The target is a Dicer dsRNA-binding fold domain-containing protein from durum wheat (Triticum turgidum subsp. durum).

Target sequence: MTEVTNSSCFGDGDQSITNRKKLREALLRQCKELDLICHGAHWILPRYTVLPSVSDGMYHASVRLRCLDFDMSLTGGLRPTPYEAKCSAAANMILELHKKAEEQEE

Starting nanobody binder, numbered sequentially along its chain: QVQLQESGGGLVQPGGSLRLSCAASGSSVSRNTMGWYRQAPGKQRELVAAISRRGNTEYADSVKGRFTISRDNAKNTVYLQMNSLKPEDTAVYYCTARSLSRFAMYWGQGTQVTVSS

This is the structural model for those sequences.
Amino acid sequence: MTEVTNSSCFGDGDQSITNRKKLREALLRQCKELDLICHGAHWILPRYTVLPSVSDGMYHASVRLRCLDFDMSLTGGLRPTPYEAKCSAAANMILELHKKAEEQEE
Amino acid sequence: QVQLQESGGGLVQPGGSLRLSCAASGSSVSRNTMGWYRQAPGKQRELVAAISRRGNTEYADSVKGRFTISRDNAKNTVYLQMNSLKPEDTAVYYCTARSLSRFAMYWGQGTQVTVSS
């Protein structure tokens, strides 16, 4: 063996790529999760706006959720694609919805 | 688990009035956004009226000024007062409860309202 386990086969590159893929897949599920929340609550589906990039090749998005109880707009983080930017905004909206749900349980 | 039971539907002549009631159990009406939807034959279900937890109301344009949603927290009941009824108001009316904490909407079985000469 060239000891490739630490640099080629099992090195930081391989683990880093796998971690980035897992994180990206988790992020992409957030768009679907927000849609499921809206369908379950019978809300109008979220409305997204892709915002101008502050840096070349990057995107961020805003998501708006409007119902009788609230009207919220939140912006996600910078992401390399418009869809990932939408899902970053969705993730932030999901967190805010859980926060509002906890406040109203009191 | 929220359970909703509608009552008060029936046959009424144009220009008449009807009051629908929705008794809730399994959750307080004060903790949910409560509403009424209707579905006419061959049409999609549509929002008629809603009342938020804080008491803010919303109405479909077609019923504004004629219908009033209200609730009685002590009786755990929501009402829809329907005045100046028109044949186009003929539909099955469903009571709804929207739970923020469960991200879900609960539906009653519906009550028929028929406006006809």

Every structure and binding outcome below is a computed prediction, and none has been measured.

## Trial 1: S99->R

Binding-wise, the S99->R variant is predicted to be impaired. The change replaces a small polar side chain in the binder's CDR3 loop with a long, positively charged one. Neither version has a reliable placement on the target, so contacts cannot explain the result. The starting design remains the parent sequence, the best so far and the basis for the next trial.

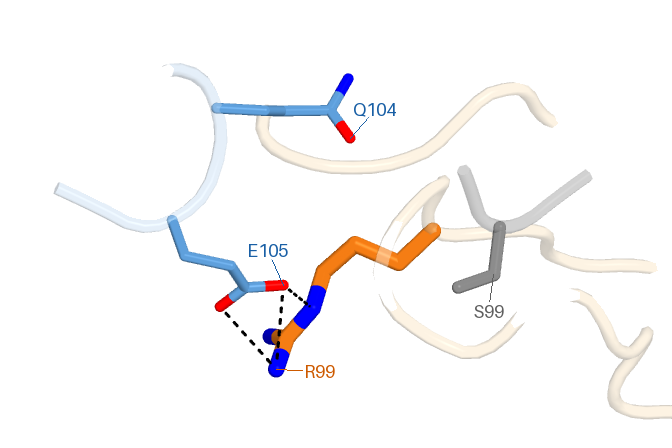
S99->R with target Q104 and E105, showing the old side chain in gray, the new one in orange and target residues in blue. Dashes in these pictures mark polar contacts in a single prediction; a bond that most other predictions lack is treated as absent in the text.

## Trial 2: S28->I

The S28->I variant of the binder gains predicted affinity. The nanobody can now be placed on the target, although the branched, hydrophobic isoleucine in CDR1 makes no consistent contact with it. Any benefit may be indirect, perhaps through the shape of the loop. I28 enters the parent sequence.

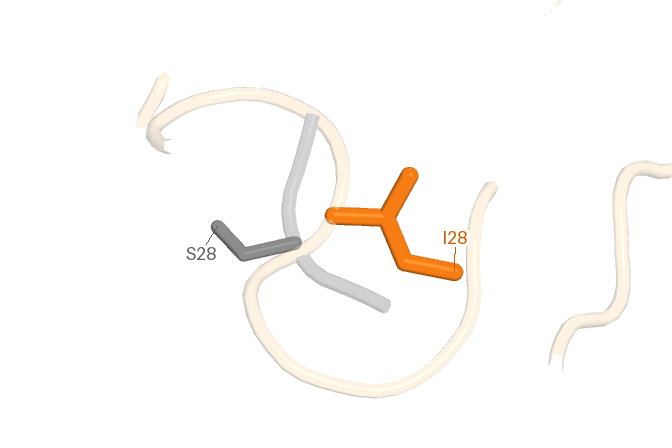
S28->I, with no target residue near enough to be drawn.

## Trial 3: S99->R with I28 in place

As for S99->R on this new parent, the binder ends up binding worse in the prediction. S99 has no stable contact to lose, yet with arginine the placement of the binder becomes uncertain again. The contacts offer no explanation, and serine stays.

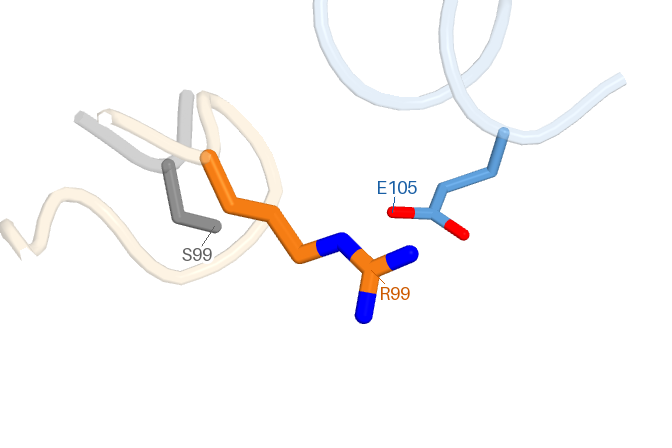
S99->R with target E105.

## Trial 4: N32->L and S99->R

The predicted effect of N32->L together with S99->R on binding is favorable. Neither old residue holds the target consistently. Now L32 in CDR1 rests against target Q104, and R99 forms a salt bridge, a pairing of opposite charges, with target E105. Nearby, binder I28 packs against E105, while binder R31 packs against Q104 and hydrogen-bonds to its backbone. Binder R53 leaves Q104, and binder M105 loses a backbone hydrogen bond to target G40.

Since arginine alone does worse on the same parent, L32 may help seat the loops where the salt bridge can form. L32 is not tested alone, however, so the gain belongs to the pair. Both are carried forward.

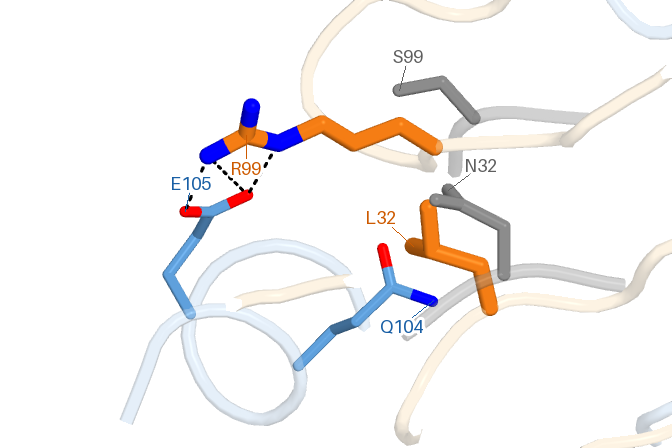
N32->L and S99->R with target Q104 and E105.

## Trial 5: R98->N

With R98->N, the modelled complex seems more tightly bound. In CDR3, R98 packs against target A41 and W43 and hydrogen-bonds to the A41 backbone. Asparagine keeps both interactions with A41 but gives up W43, and binder M105 recovers its backbone bond to target G40. The shorter side chain plausibly lets the loop settle against this stretch of target backbone. N98 joins the parent sequence.

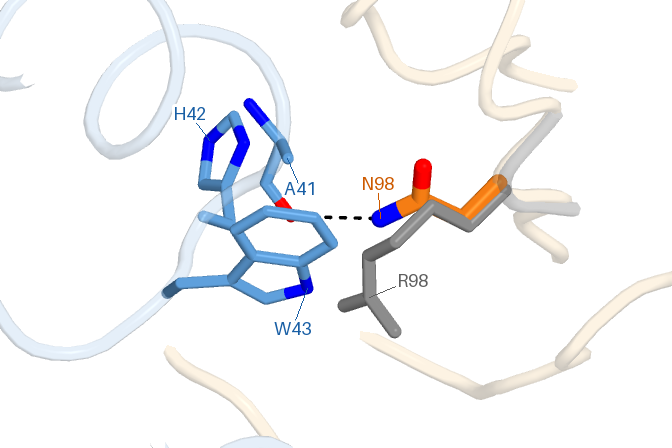
R98->N with target A41, H42 and W43.

## Trial 6: L100->F

The predicted outcome of L100->F for engagement of the target is a large loss. Binder L100, in CDR3, nestles among target W43, K100, A101 and Q104, and its backbone hydrogen-bonds to Q104. With phenylalanine, no dependable binding arrangement emerges. Both residues are hydrophobic, so the likely problem is fitting a larger, rigid ring into the space leucine fills. Leucine stays.

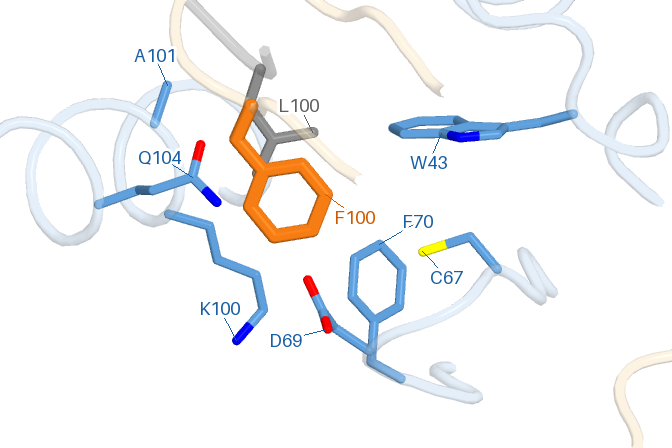
L100->F with target W43, C67, D69, F70, K100, A101 and Q104.

## Trial 7: L100->F and A104->P

Binding-wise, the variant combining L100->F and A104->P is predicted to be severely impaired. Binder A104, also in CDR3, only grazes target G40 and A41, and proline would restrict the backbone there. The binder again lacks a reliable placement. Because L100->F is already damaging alone, this shows only that proline does not rescue it. Neither change is kept.

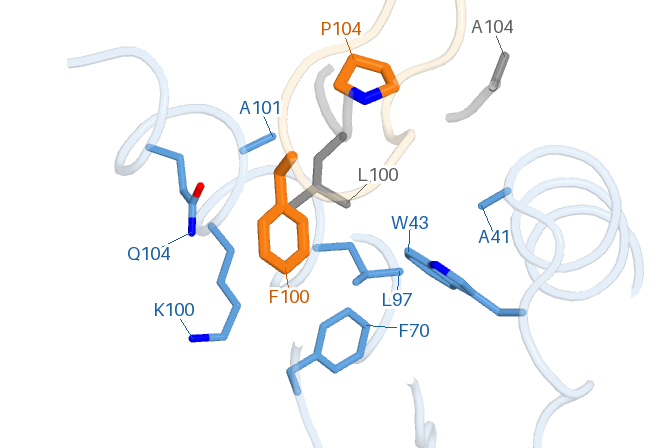
L100->F and A104->P with target A41, W43, F70, L97, K100, A101 and Q104.

## Trial 8: R31->L

The R31->L variant of the binder loses much of its predicted affinity. R31 in CDR1 packs against target Q104 and hydrogen-bonds with it through both its own backbone and its side chain. Leucine offers a nonpolar surface but no side-chain hydrogen bond, which may be why the binder no longer finds a well-defined position. R31 is retained.

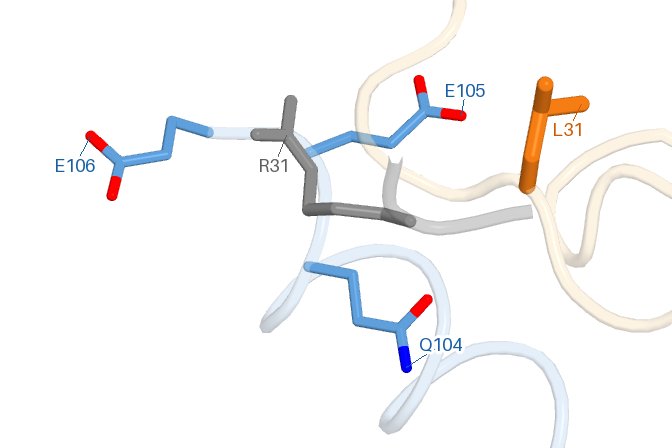
R31->L with target Q104, E105 and E106.

## Trial 9: M105->L

As for M105->L, the binder ends up binding better in the prediction. M105 in CDR3 makes a backbone-to-backbone hydrogen bond with target G40 and packs against target H42. Leucine preserves both and adds packing against target A41, although binder N98 loses its hydrogen bond to that residue. A branched, less flexible hydrophobic side chain seems to fit this surface more closely. L105 enters the parent sequence.

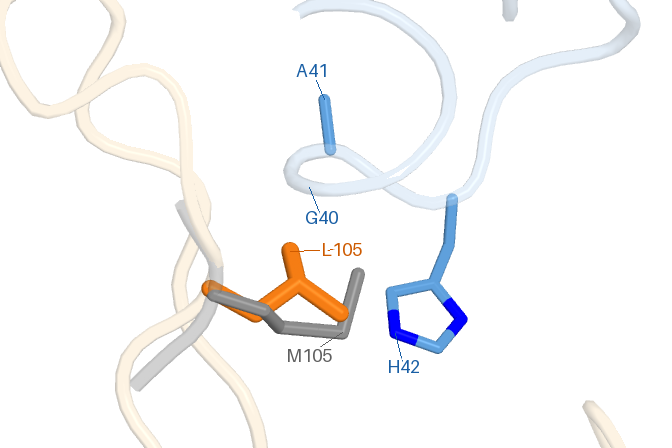
M105->L with target G40, A41 and H42.

## Trial 10: N98->K

The predicted effect of N98->K on binding is unfavorable. N98 now only brushes target A41, W43 and Q104. Lysine packs against A41 and W43 and bonds to the A41 backbone, and binder F103 gains a backbone bond to A41 as well. However, binder L105 loses its G40 bond and A41 packing, and framework W107 leaves target H42.

As with arginine earlier, a long positive side chain here appears to make its own contacts at its neighbors' expense. N98 stays.

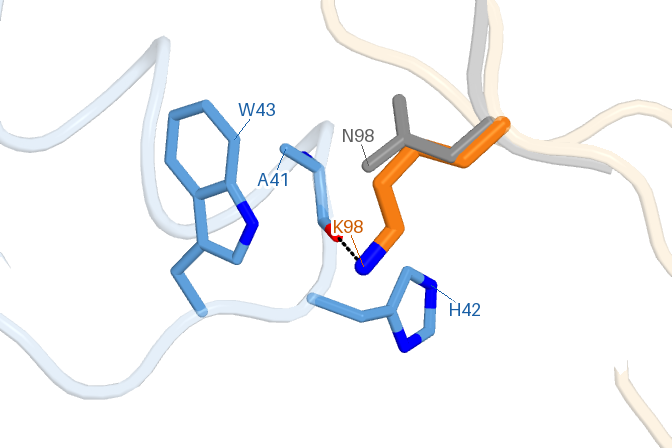
N98->K with target A41, H42 and W43.

## Trial 11: I28->S

With I28->S, a return to the starting residue, the modelled complex seems far more loosely bound. In the parent, I28 packs against target Q104 and E105, whereas serine holds neither. Binder L32 and L100 also lose their packing on Q104, and binder R53 moves back against it. Isoleucine apparently supports a cluster of side chains around the end of the target helix, and it remains in place.

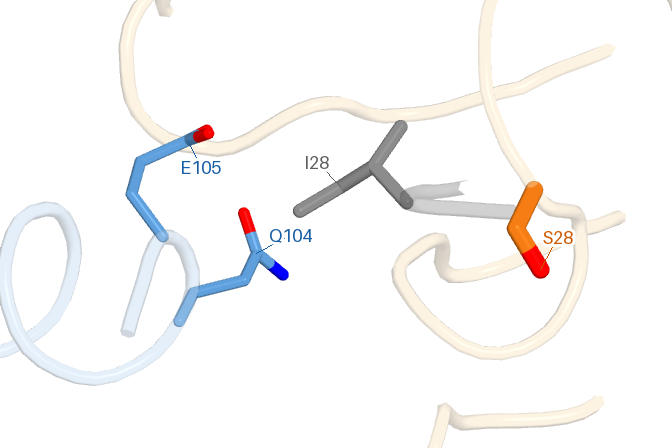
I28->S with target Q104 and E105.

## Trial 12: L105->T

The predicted outcome of L105->T for engagement of the target is a large loss. Threonine keeps the backbone bond to target G40 and adds a hydrogen bond to the A41 backbone, while binder L100 picks up target F70. But leucine's packing against target A41 and H42 disappears. An extra polar bond seems a poor substitute for that hydrophobic coverage, and L105 is retained.

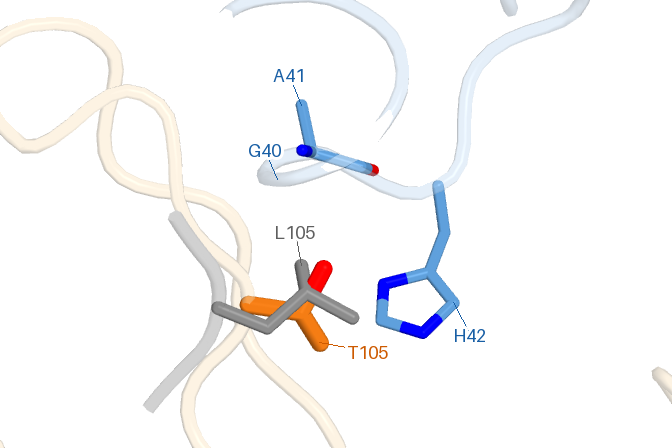
L105->T with target G40, A41 and H42.

## Trial 13: S101->D

Binding-wise, the S101->D variant is predicted to be severely impaired. Binder S101 in CDR3 hydrogen-bonds to target E105, and with aspartate the binder's position becomes uncertain. The change swaps a hydroxyl that can donate a hydrogen bond for a negative charge beside a glutamate, so repulsion is a likely cause. Serine stays.

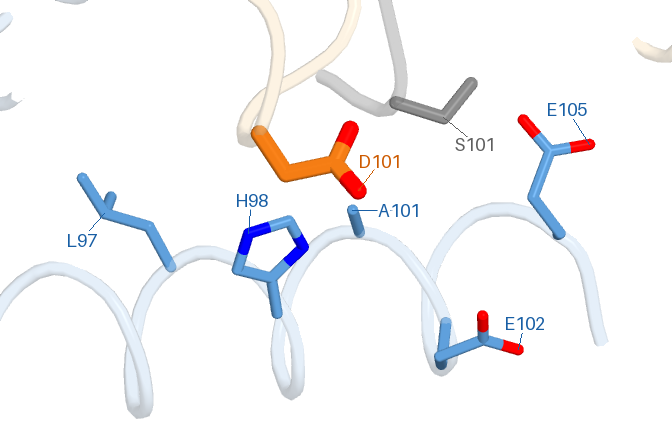
S101->D, overlaid on the parent's pose, with target L97, H98, A101, E102 and E105.

## Trial 14: S52->K

The S52->K variant of the binder suffers a steep drop in predicted affinity. S52 in CDR2 lies against target L68, and the lysine variant cannot be placed with confidence. Although the neighboring target D69 might seem a partner for a positive charge, this spot may have too little room for a long side chain. The change is dropped.

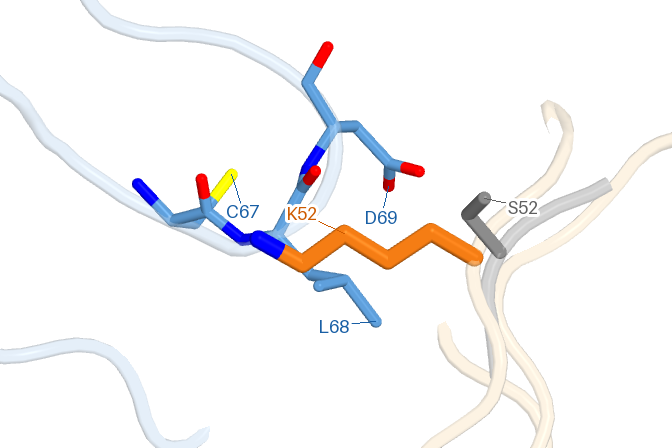
S52->K, overlaid on the parent's pose, with target C67, L68 and D69.

## Trial 15: S52->I

As for S52->I, the binder ends up binding far worse in the prediction. Isoleucine loses serine's contact with target L68 and only skims target D69, and the whole binder shifts. Binder T33 now packs against L68 and D69, and binder Y37 against L68. Meanwhile, binder I28 leaves target E105 and R31 loses its hydrogen bonds with target Q104.

With both a charged and a hydrophobic replacement doing poorly, size looks like the constraint. S52 stays.

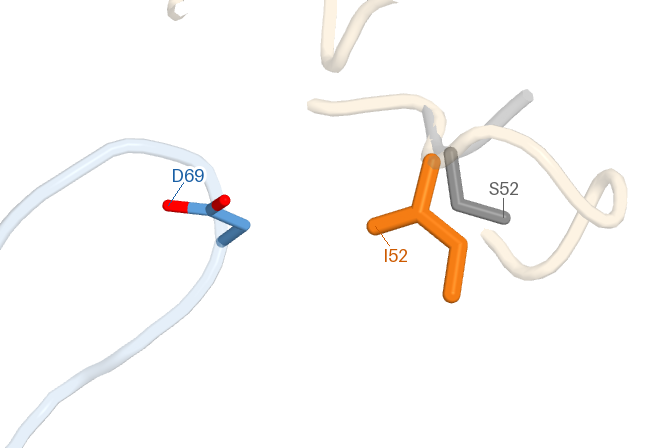
S52->I with target D69, the parent binder overlaid on the new pose.

## Trial 16: R99->I

The predicted effect of R99->I on binding is strongly unfavorable. The salt bridge to target E105 disappears, and isoleucine finds no lasting contact. Binder N98 regains its bond to the target A41 backbone, but binder I28 comes off E105, and L32 and L100 come off target Q104. Arginine, unhelpful before L32 is present, now seems to steady the surrounding packing. It is retained.

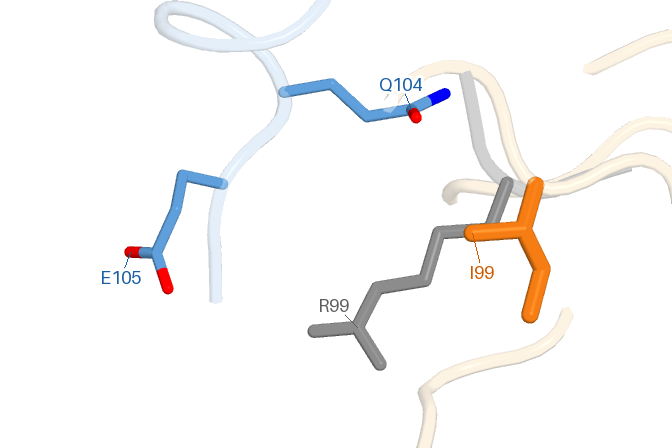
R99->I with target Q104 and E105.

## Trial 17: L100->K

With L100->K, the modelled complex seems far more loosely bound. Leucine's fit among target W43, K100, A101 and Q104 gives way to an uncertain placement. Lysine would put a positive charge into a partly nonpolar site, next to the target's own K100. Taken with the phenylalanine result, this suggests the site selects for both shape and hydrophobicity. Leucine stays.

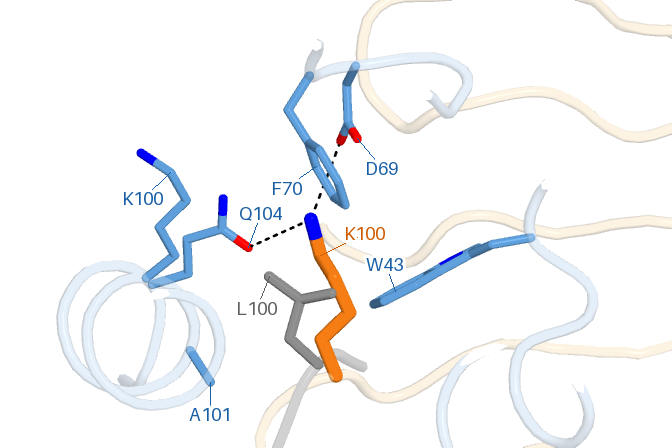
L100->K with target W43, D69, F70, K100, A101 and Q104.

## Trial 18: T57->Y and L105->K

The predicted outcome of T57->Y with L105->K for engagement of the target is a large loss. T57 in CDR2 has only a glancing contact with target L68, while L105 bonds to target G40 and covers A41 and H42. The variant has no trustworthy placement. Losing the hydrophobic leucine is a plausible cause, given the threonine result at 105, but the bulky tyrosine could also contribute. Neither change is kept.

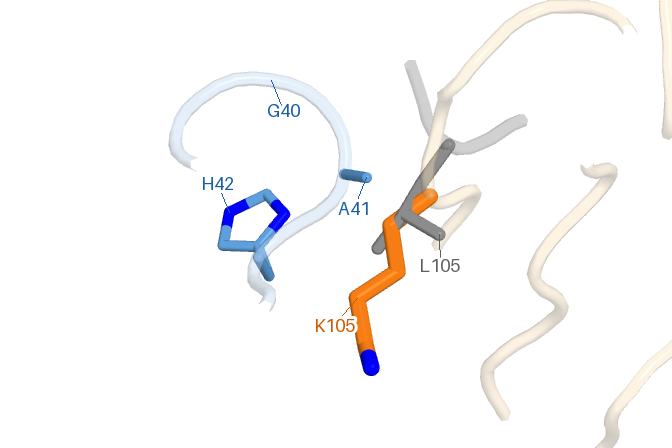
L105->K with target G40, A41 and H42.

## Trial 19: R31->G

Binding-wise, the R31->G variant is predicted to be severely impaired. Arginine's hydrogen bonds and packing with target Q104 dwindle to a faint touch. Binder N56 gains contact with target L68 and binder F103 a backbone bond to target A41, but L105 loses its packing on A41. Since neither glycine nor leucine can stand in, arginine's reach and hydrogen bonding probably both matter. R31 stays.

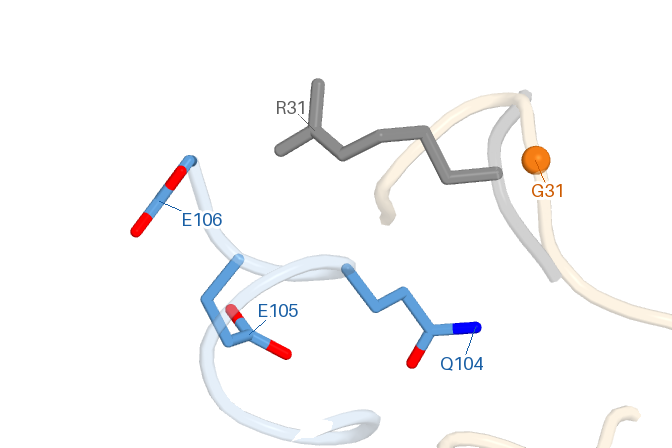
R31->G with target Q104, E105 and E106.

## The best design and what the target wants

The best design is the parent sequence from trial 9, carrying S28->I, N32->L, R98->N, S99->R and M105->L. It is predicted to bind far better than the start, with a confidently modelled interface.

Final sequence: QVQLQESGGGLVQPGGSLRLSCAASGSIVSRLTMGWYRQAPGKQRELVAAISRRGNTEYADSVKGRFTISRDNAKNTVYLQMNSLKPEDTAVYYCTANRLSRFALYWGQGTQVTVSS

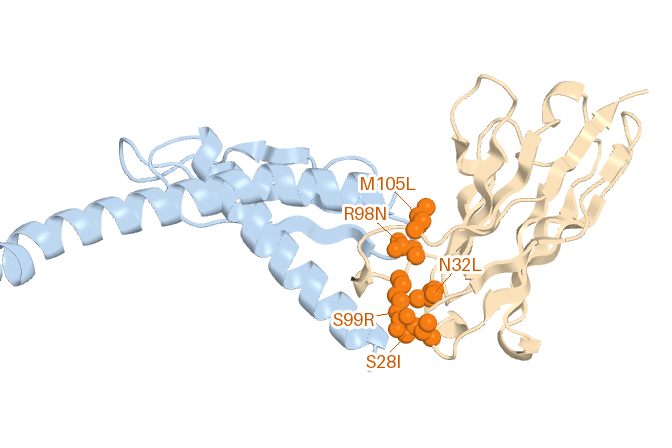
The whole final complex, with the target in pale blue, the binder in pale orange and side chains that differ from the start as orange spheres.

Around target Q104 and E105, the predictions favor hydrophobic packing combined with polar bonds. Binder I28 and L32 supply packing, R31 hydrogen-bonds with Q104, and R99 and S101 pair with E105. These residues appear interdependent, as R99 is favored only once L32 is present.

In the middle, the predictions favor leucine at binder position 100, against target W43, K100, A101 and Q104. Along target G40 to H42, they favor a hydrophobic side chain at binder 105, leucine more than methionine, and a short asparagine at 98 that leaves the backbone bond to G40 intact. Against target L68, they favor a small serine at binder 52.

Other binder contacts complete the modelled interface but go untested: F103 against target I37, L97 and H98, framework Y37 and W107 against target H42, and a hydrogen bond from T33 to target D69.

On the binder, the predictions argue against serine at 28, removing the established arginines at 31 and 99, bulk at 52, a long positive side chain at 98, a ring or charge at 100, a negative charge at 101, and trading the packing at 105 for a polar bond.